Scientist: What surface does this antibody Fv cover on its target, a B box-type domain-containing protein from Pyrodictiaceae? Here is where we begin.

Target: MPKKKKLRLEMLKKSKSLCRVCGMPADYKCKMCGFYFCKQHIGSDKICILCSEALCRLCGKYYAISNCPVCGRIVCDQCSVQITPVVRVCKECYNRLEKPSAWPPQELVRKSSEYRLKLGKLVIELIRQRS

Starting Fv: VH: QVQLRESGPGLVKPSQTLSLTCTVSGDSINKGGSFWNWIRQRPGRGLEWIGYIYYFGVTNYNPSLRSRIAISLETAKNQLSLRLSSVSAADTAIYYCARGQNLQGGFGQTDAIDFWGQGTLVTVSS VL: DIQMTQSPSSLSASVGDRVTITCRASHNIYRYLNWYQQKPGKAPKLLIYAASNLQSGVPSRFSGSGSRTDFTLTISSLQPEDFAAYYCQQAKSLLFTFGQGTRLEIK

Backbone model:
């Protein structure tokens, strides 16, 4: 049996992957996580719906690193401005806000802390599930 | 527990400005993470999003209405307002104010409109 | 610029029927899709957010599915209080759009 035909058969066996979301046969590989998905659970941009939930809501290109405390949307480093060590605001909100002299107000500090706690809990749960 | 109530004149003449107020109770408009919407519904028709406003006055408007819309906050009264200029009969509708939030479930997150006011009918007529 | 198209525009069904309403987006909206119920003379009410998450207080007979462009709202066993208008709404864009609505009527 030629080496190319054997390798092709081995690749076909590997392509019998199941969709990470629904368990149906999966032919598409997510370029971000590397897992396989059916046509219903991956976009034409080759980003699966699971990874898409973590993408920056403004650019759709990079993983989000925080929630904007003004609008609540998840944003990446490129689409946000760090105001203080705790407060990071998306560029849509930052560029369009009128900023009083007492910026940022305590409500945004509180909201930023709230979002960081939620993200930390999610990361811990994801780490536990992998081990 | 969160309640929103629209108020304003029920009758507006053509070419005038439609002006509505929404009073919020059980929640504060003076905080982050929420965005406050106006939505309308012409008689017998579907829902049409007008726009929303975040804390500190950041707005997004329906492009088809953008030149005529102004949404603002009055934080001291826990109120938001809608002004729609140069009205015509096509602006006759029930107008709703509504709270939006970023909701996170066990699978996915999104912006959603989770509490709605009762609506107020505005008729544009001579 | 994201257009939302619901199907059917109206349907008649009997109590106990399984009902399916579809919503199609003009662009990939991933799972940024919400469903609302509006009973006659009442304000809309959030049913489902992010395609498949039931809002608090919504009966389990309601379910949502789909991703990208094609979405479905299903009522597994229709009850008398479920006769209403149903709207999908995309939240992928900062500028929201609703579907045109589906009226569910008693047969």
């Amino acid at each position: 049996m030629p080496k190319k035909k054997k390798l092709r058969l081995e690749m076909l066996k590997k392509s019998k992957s199941l969709c990470r979301v629904c368990g149906m046969p999966a032919d598409y590989k997510c370029k971000m996580c590397g897992f396989y998905f059916c046509k219903q659970h991956i976009g034409s941009d080759k980003i699966c719906i699971l990874c898409s939930e973590a993408l920056c809501r403004l650019c759709g290109k990079y993983y989000a690193i925080s929630n904007c405390p003004v609008c609540g949307r998840i944003v990446c480093d490129q689409c946000s401005v760090q105001i203080t060590p705790v407060v990071r605001v998306c560029k849509e909100c930052y560029n369009r806000l009128e900023k009083p002299s007492a910026w940022p107000p305590q409500e945004l500090v509180r909201k930023s802390s709230e979002y960081r706690l939620k993200l930390g809990k999610l990361v811990i749960e994801l780490i536990r599930q992998r081990s | 527990q969160v309640q929103l109530r629209e108020s304003g004149p029920g009758l507006v003449k053509p070419s005038q400005t439609l002006s509505l107020t929404c009073t919020v109770s059980g929640d504060s408009i003076n905080k982050g993470g929420s965005f406050w919407n106006w939505i309308r519904q012409r008689p017998g028709r579907g829902l049409e999003w007008i726009g929303y406003i975040y804390y500190f006055g950041v707005t997004n408007y329906n492009p088809s209405l953008r030149s005529r819309i102004a949404i603002s906050l009055e934080t001291a009264k826990n109120q938001l307002s809608l002004r729609l200029s140069s009205v015509s009969a096509a602006d006759t509708a029930i107008y709703y104010c509504a709270r939006g939030q970023n909701l996170q479930g066990g699978f996915g997150q999104t912006d959603a409109i989770d509490f709605w006011g009762q609506g107020t009918l505005v008729t544009v007529s001579s | 610029d994201i257009q939302m198209t619901q199907s059917p525009s109206s349907l008649s069904a009997s109590v106990g029927d399984r009902v399916t309403i579809t919503c199609r987006a003009s662009h990939n909206i991933y799972r940024y899709l919400n469903w609302y119920q509006q009973k006659p003379g009442k304000a809309p009410k959030l049913l489902i957010y992010a395609a498949s998450n039931l809002q608090s207080g919504v009966p389990s007979r309601f379910s949502g599915s789909g991703s990208r462009t094609d979405f479905t709202l299903t009522i597994s066993s229709l009850q008398p209080e479920d006769f209403a208008a149903y709207y999908c709404q995309q939240a992928k864009s900062l500028l929201f759009t609703f579907g045109q609505g589906t009226r569910l009527e008693i047969k």

Colleague: It covers a patch of helices, strands and loops where charged side chains lie among hydrophobic ones. Every structure and outcome here is a prediction, and none comes from measurement. Numbering runs sequentially along each chain, without an antibody scheme. Binder residues carry VH or VL, and the rest are the target's.

Scientist: What does VH F56→S do in CDR-H2?

Colleague: The phenylalanine rests against target L97, W103, P105 and L108. The mutant ranks worse than the starting design, which remains the incumbent, our best so far. The serine version cannot be placed reliably, so its contacts are unknown. A small polar side chain is probably a poor match for this hydrophobic patch.

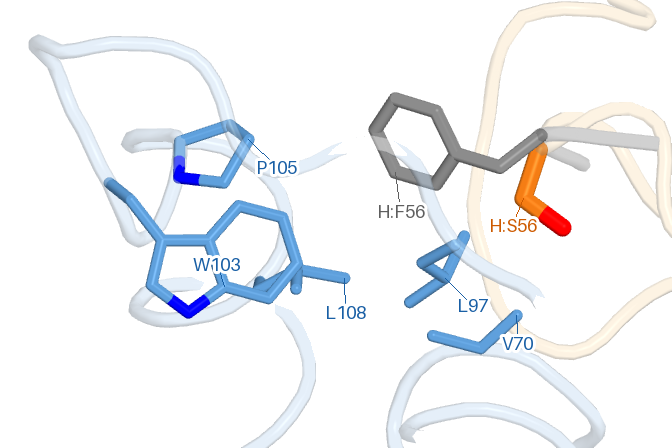
VH F56→S is shown with the old side chain gray, the new one orange, and target residues including L97, W103, P105 and L108 blue. The close-ups each come from a single predicted structure, whose polar contacts are dashed; some don't hold up in repeat predictions, and the text doesn't count them.

Scientist: And VH G105→T, in CDR-H3?

Colleague: The glycine has no consistent contact with the target. Threonine brings a large predicted gain, and this mutant becomes the incumbent. The new side chain only grazes E53, but VH N102 and VH Q109 gain hydrogen bonds to the backbones of C71 and G72, respectively, and VH Q109 settles against R73. Some contacts with P69, E107 and L108 are lost. Threonine is less flexible than glycine, so it may favor a loop shape that positions its neighbors well.

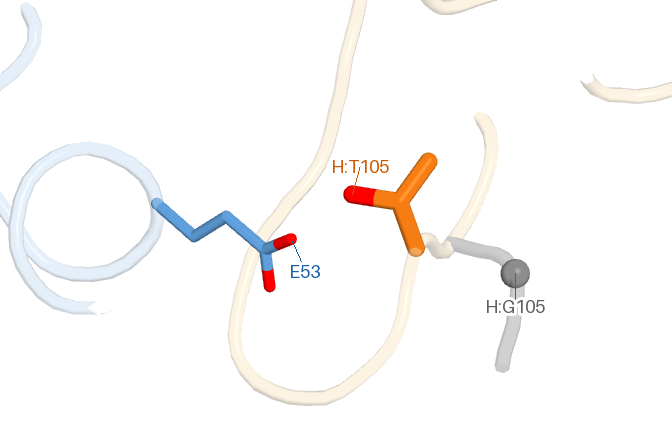
VH G105→T is shown beside target E53.

Scientist: How about VH Y54→S together with VL Y32→G?

Colleague: The CDR-H2 tyrosine lies against V70 and C71 and hydrogen-bonds to R73, while the CDR-L1 tyrosine leans on R57. Predicted affinity is far lower than the incumbent's, so neither replacement stays. No dependable binding arrangement emerges. Removing both rings probably strips away supporting surface, though their separate costs are unknown.

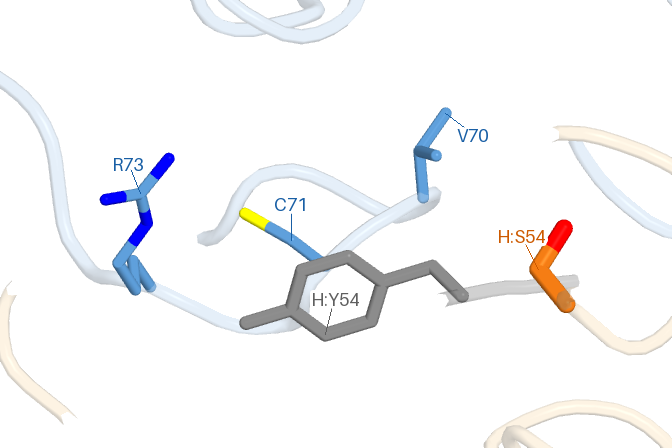
VH Y54→S is shown with target V70, C71 and R73.

Scientist: What happens with VH G108→S?

Colleague: This CDR-H3 glycine just brushes E53. The mutant underperforms in silico and is set aside. Serine makes similarly faint contact, while the VH N102 and VH Q109 contacts that arrived with VH T105 disappear. It may shift the loop without offering anything in return.

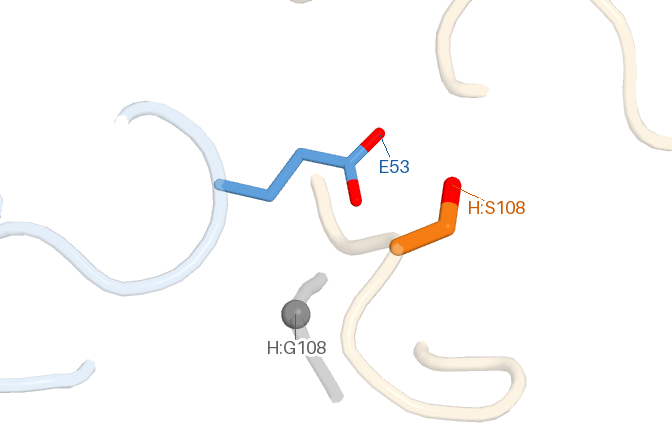
VH G108→S appears next to target E53.

Scientist: And in CDR-L1, VL Y30→H?

Colleague: The tyrosine hydrogen-bonds to D45 and sits against S52. Histidine comes out behind in the prediction, so tyrosine stays. The bond to D45 is gone, and the smaller ring hardly reaches S52. Losing contact without making any elsewhere is the likely cost.

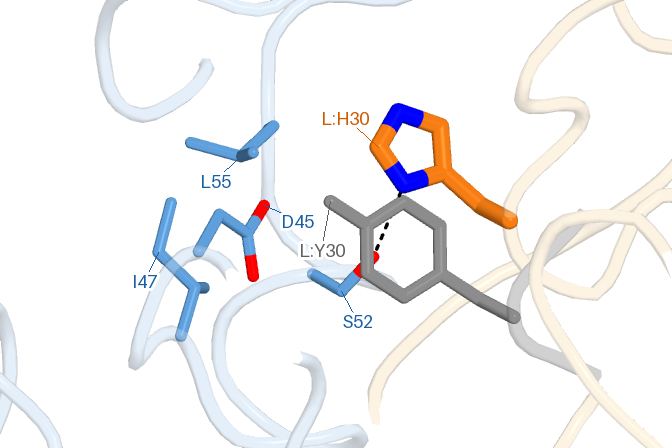
VL Y30→H is shown among target D45, I47, S52 and L55.

Scientist: What about VH N60→L, in CDR-H2?

Colleague: The asparagine forms a hydrogen bond with R96. The replacement is a predicted loss and is dropped. Leucine still lies against R96, but its side chain cannot hydrogen-bond, which suggests that nonpolar contact is a poor substitute here.

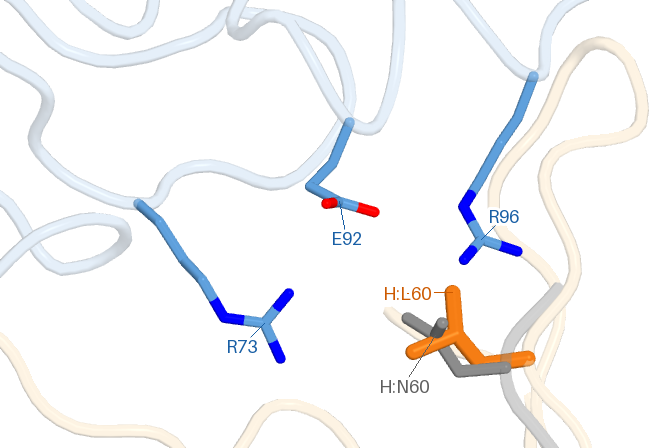
VH N60→L is shown with target R73, E92 and R96.

Scientist: Suppose VH F56→L comes with VH G106→L.

Colleague: In the incumbent, the phenylalanine contacts L97, P105 and L108, and the CDR-H3 glycine skims E53 and L122. This mutant ranks better and takes over, carrying both replacements forward. VH L56 nestles against L97 and P100, and its backbone hydrogen-bonds to that of E98. VH L106 lightly touches E53, L122 and Q129. Elsewhere, VH Y55 regains L108 and VH F107 regains L50, while VH N102 loses its bond to C71. Unlike serine, leucine keeps VH position 56 hydrophobic, and it may let the backbone approach more closely. Still, neither replacement can be credited alone.

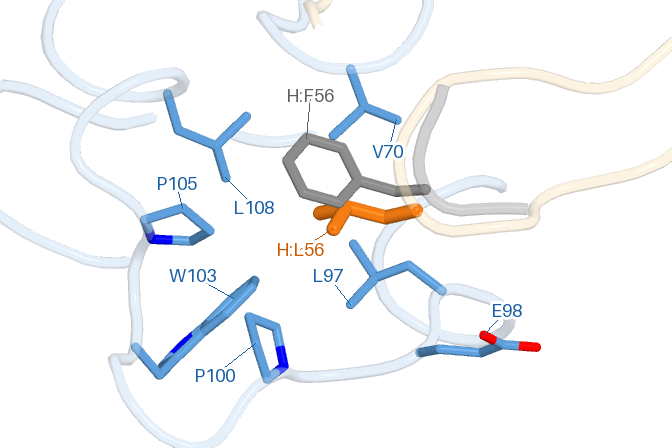
VH F56→L is shown with target residues including L97, E98, P100, P105 and L108.

Scientist: What comes of pairing VH G108→Y with VL Y30→V?

Colleague: Here the glycine grazes E53 and L122, and the tyrosine rests on S52. Predicted affinity is about the same, so the incumbent holds. VH Y108 presses against E53, and VL V30 meets I49, S52 and E53. However, VH T105 loses the hydrogen bond and close contact it now has with E53, and VH F107 leaves L50. The gains and losses may cancel.

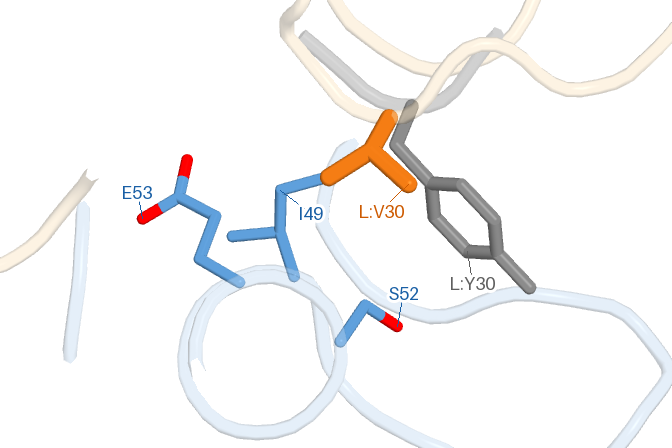
VL Y30→V appears with target I49, S52 and E53.

Scientist: How does VH Y54→M fare?

Colleague: The tyrosine contacts C71 and hydrogen-bonds to R73. Methionine outperforms it in silico and joins the incumbent. It keeps the C71 contact and gives up the hydrogen bond, so the contacts alone don't explain the gain. Perhaps a flexible hydrophobic side chain fits more comfortably than a rigid ring, while filling space that serine cannot.

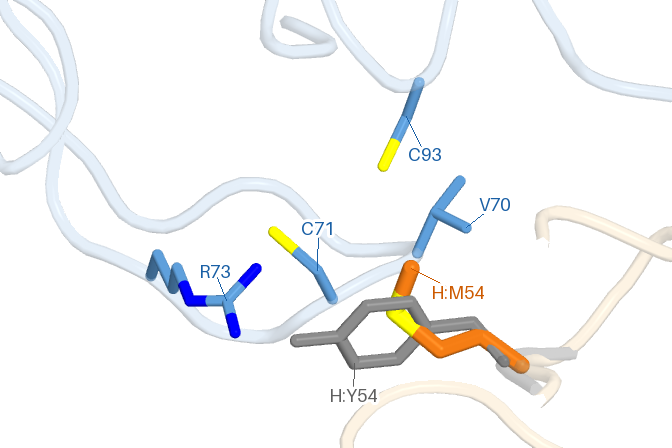
VH Y54→M is shown with target V70, C71, R73 and C93.

Scientist: And VH L106→I?

Colleague: That leucine has only glancing contacts with E53, L122, L126 and Q129. The mutant ranks about level with the incumbent, and leucine is retained. Isoleucine brushes just E53 and L122. With such loose contact, the branching of the side chain probably matters little.

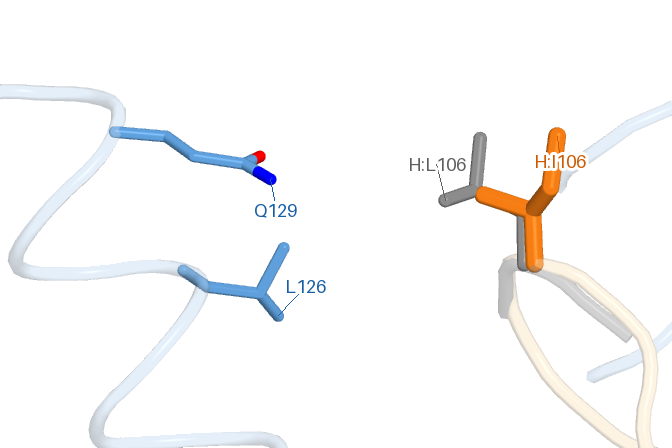
VH L106→I is shown near target L126 and Q129.

Scientist: What about VH G33→D plus VH G57→T?

Colleague: The first glycine, in CDR-H1, makes a hydrogen bond between its backbone and that of V70. The second, in CDR-H2, scarcely meets E98. The pair comes out far behind in the prediction, and both glycines stay. The aspartate keeps the V70 bond and adds a salt bridge to K111 and a hydrogen bond to Y115, while the threonine bonds to E98. But the aspartate also sits near negatively charged E114, and hydrogen bonds vanish from VH Y52 to R73, VH T105 to E53, and VH Q109 to G72. Repulsion and a disturbed central interface may outweigh the additions, though either replacement could be responsible.

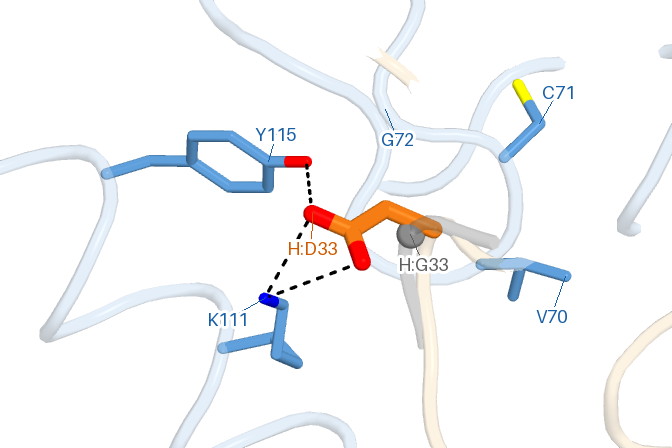
VH G33→D appears with target residues including V70, K111 and Y115.

Scientist: What does VH V58→I do?

Colleague: This CDR-H2 valine is tucked against C93, R96 and L97. Predicted affinity is lower with isoleucine, so valine stays. The same target residues are contacted, but VH L56 loses its backbone bond to E98 and its contact with P100. The extra carbon plausibly nudges the loop out of place.

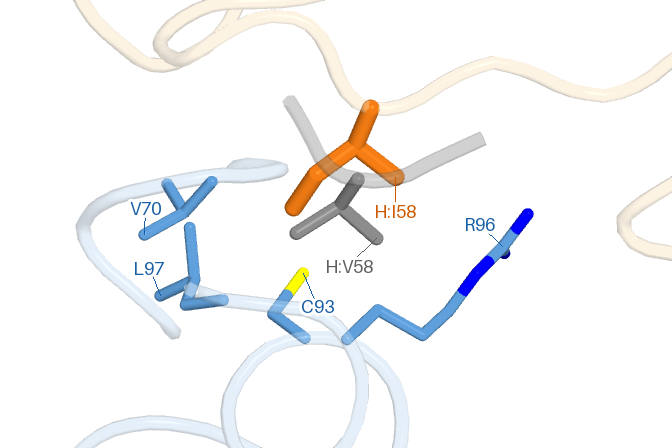
VH V58→I is shown with target V70, C93, R96 and L97.

Scientist: And VH G32→L, in CDR-H1?

Colleague: The glycine's backbone hydrogen-bonds to E107. The mutant ranks worse, leaving the incumbent in place. Leucine preserves that bond and lies against V70, E107, L108 and K111. VH M54 and VH V58 also reach V70. Yet VH G33 loses its backbone bond to V70, VH Y55 loses L108, and VH L56 loses P100. The added bulk seems to make its contacts at its neighbors' expense.

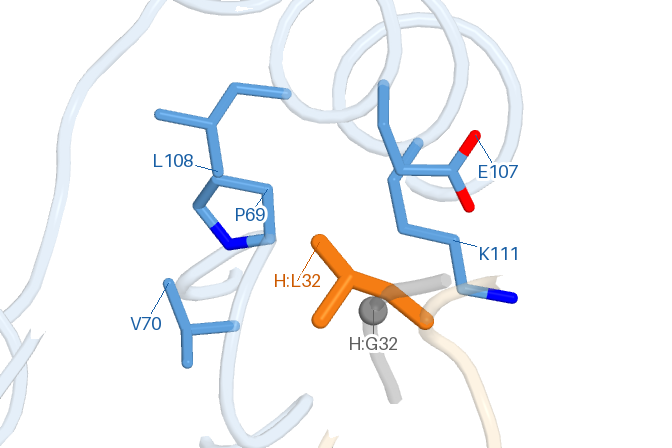
VH G32→L is shown among target P69, V70, E107, L108 and K111.

Scientist: How about VH F35→L alongside VH Y55→F?

Colleague: The CDR-H1 phenylalanine covers C71 and R73, and the CDR-H2 tyrosine rests on E107 and L108. The result is a large predicted loss, and neither replacement is kept. VH L35 hardly reaches C71 and R73, whereas VH F55 retains its partners. VH L56 trades E98 and P100 for W103, P105 and L108, and VH G32 loses its bond to E107. A gap left by the ring, a rearrangement after losing the hydroxyl, or both could explain it.

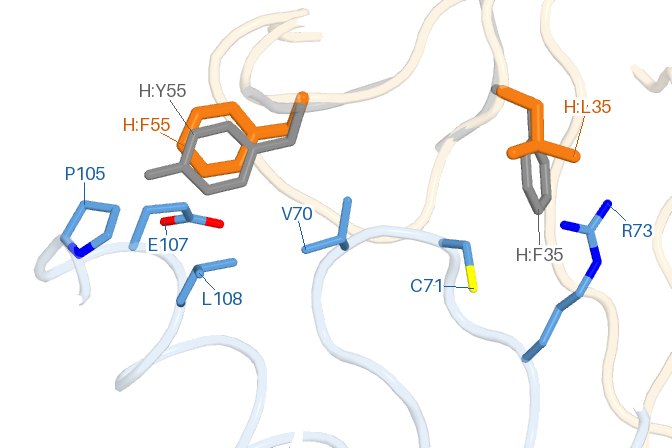
VH Y55→F and VH F35→L appear with target residues including C71, R73, E107 and L108.

Scientist: What happens with VH Y52→R?

Colleague: This CDR-H2 tyrosine hydrogen-bonds to R73. The ranking is essentially unchanged, so the incumbent stays. Arginine puts a positive charge near R73, while VH N60 loses its bond to R96 and VL L94 leaves L58. New contacts form between VH M54 and V70, VH Y55 and P105, and VL R68 and G43. These may offset what looks like unfavorable chemistry.

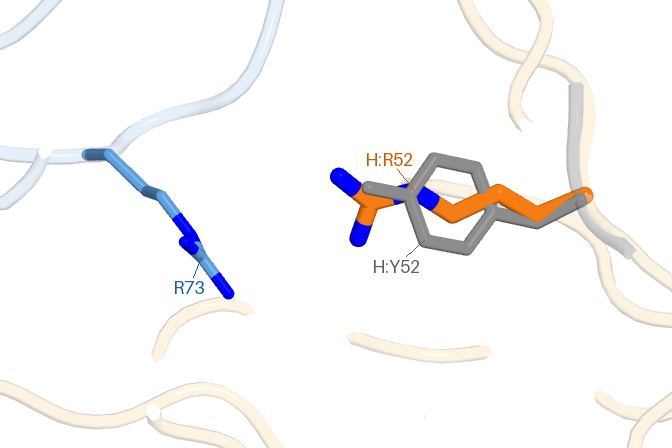
VH Y52→R is shown beside target R73.

Scientist: Which design is best overall?

Colleague: The incumbent carrying VH Y54→M, VH F56→L, VH G105→T and VH G106→L, with VL unchanged. It ranks far better than the start, and its interface is predicted with confidence.

Final Fv: VH: QVQLRESGPGLVKPSQTLSLTCTVSGDSINKGGSFWNWIRQRPGRGLEWIGYIMYLGVTNYNPSLRSRIAISLETAKNQLSLRLSSVSAADTAIYYCARGQNLQTLFGQTDAIDFWGQGTLVTVSS VL: DIQMTQSPSSLSASVGDRVTITCRASHNIYRYLNWYQQKPGKAPKLLIYAASNLQSGVPSRFSGSGSRTDFTLTISSLQPEDFAAYYCQQAKSLLFTFGQGTRLEIK

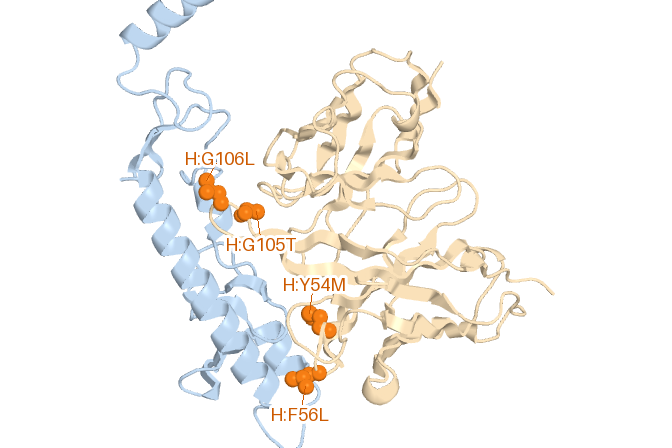
The whole final complex is shown with the target pale blue, the binder pale orange, and side chains that differ from the start as orange spheres.

Scientist: So what does this target want from a binder?

Colleague: The predictions favor close contact along the target's stretch from V70 to I74. There, VH G33 and VH Q109 bond to the backbone, aromatic VH F35 and flexible, hydrophobic VH M54 cover C71, and acidic VH D111 pairs with R73 and nearby R57. VL Y32 also supports R57, and VL R31 pairs with E53, though several of these roles rest on modelled contacts without an individual replacement to confirm them.

Around R96 and L97, the predictions favor leucine at VH 56, seen together with leucine at VH 106, along with compact valine at VH 58 and hydrogen-bonding asparagine at VH 60. Threonine at VH 105, beside E53, gives the clearest single predicted gain, while VH 106 accepts leucine or isoleucine.

They disfavor serine at VH 56 or VH 108, histidine at VL 30, and extra bulk at VH 32 or VH 58. They also disfavor shrinking VH 54 and VL 32 together, combining VH L35 with VH F55, and combining VH D33 with VH T57. Avoid adding contacts at the cost of existing backbone hydrogen bonds to V70, G72 and E98, a trade that tends to lower predicted affinity.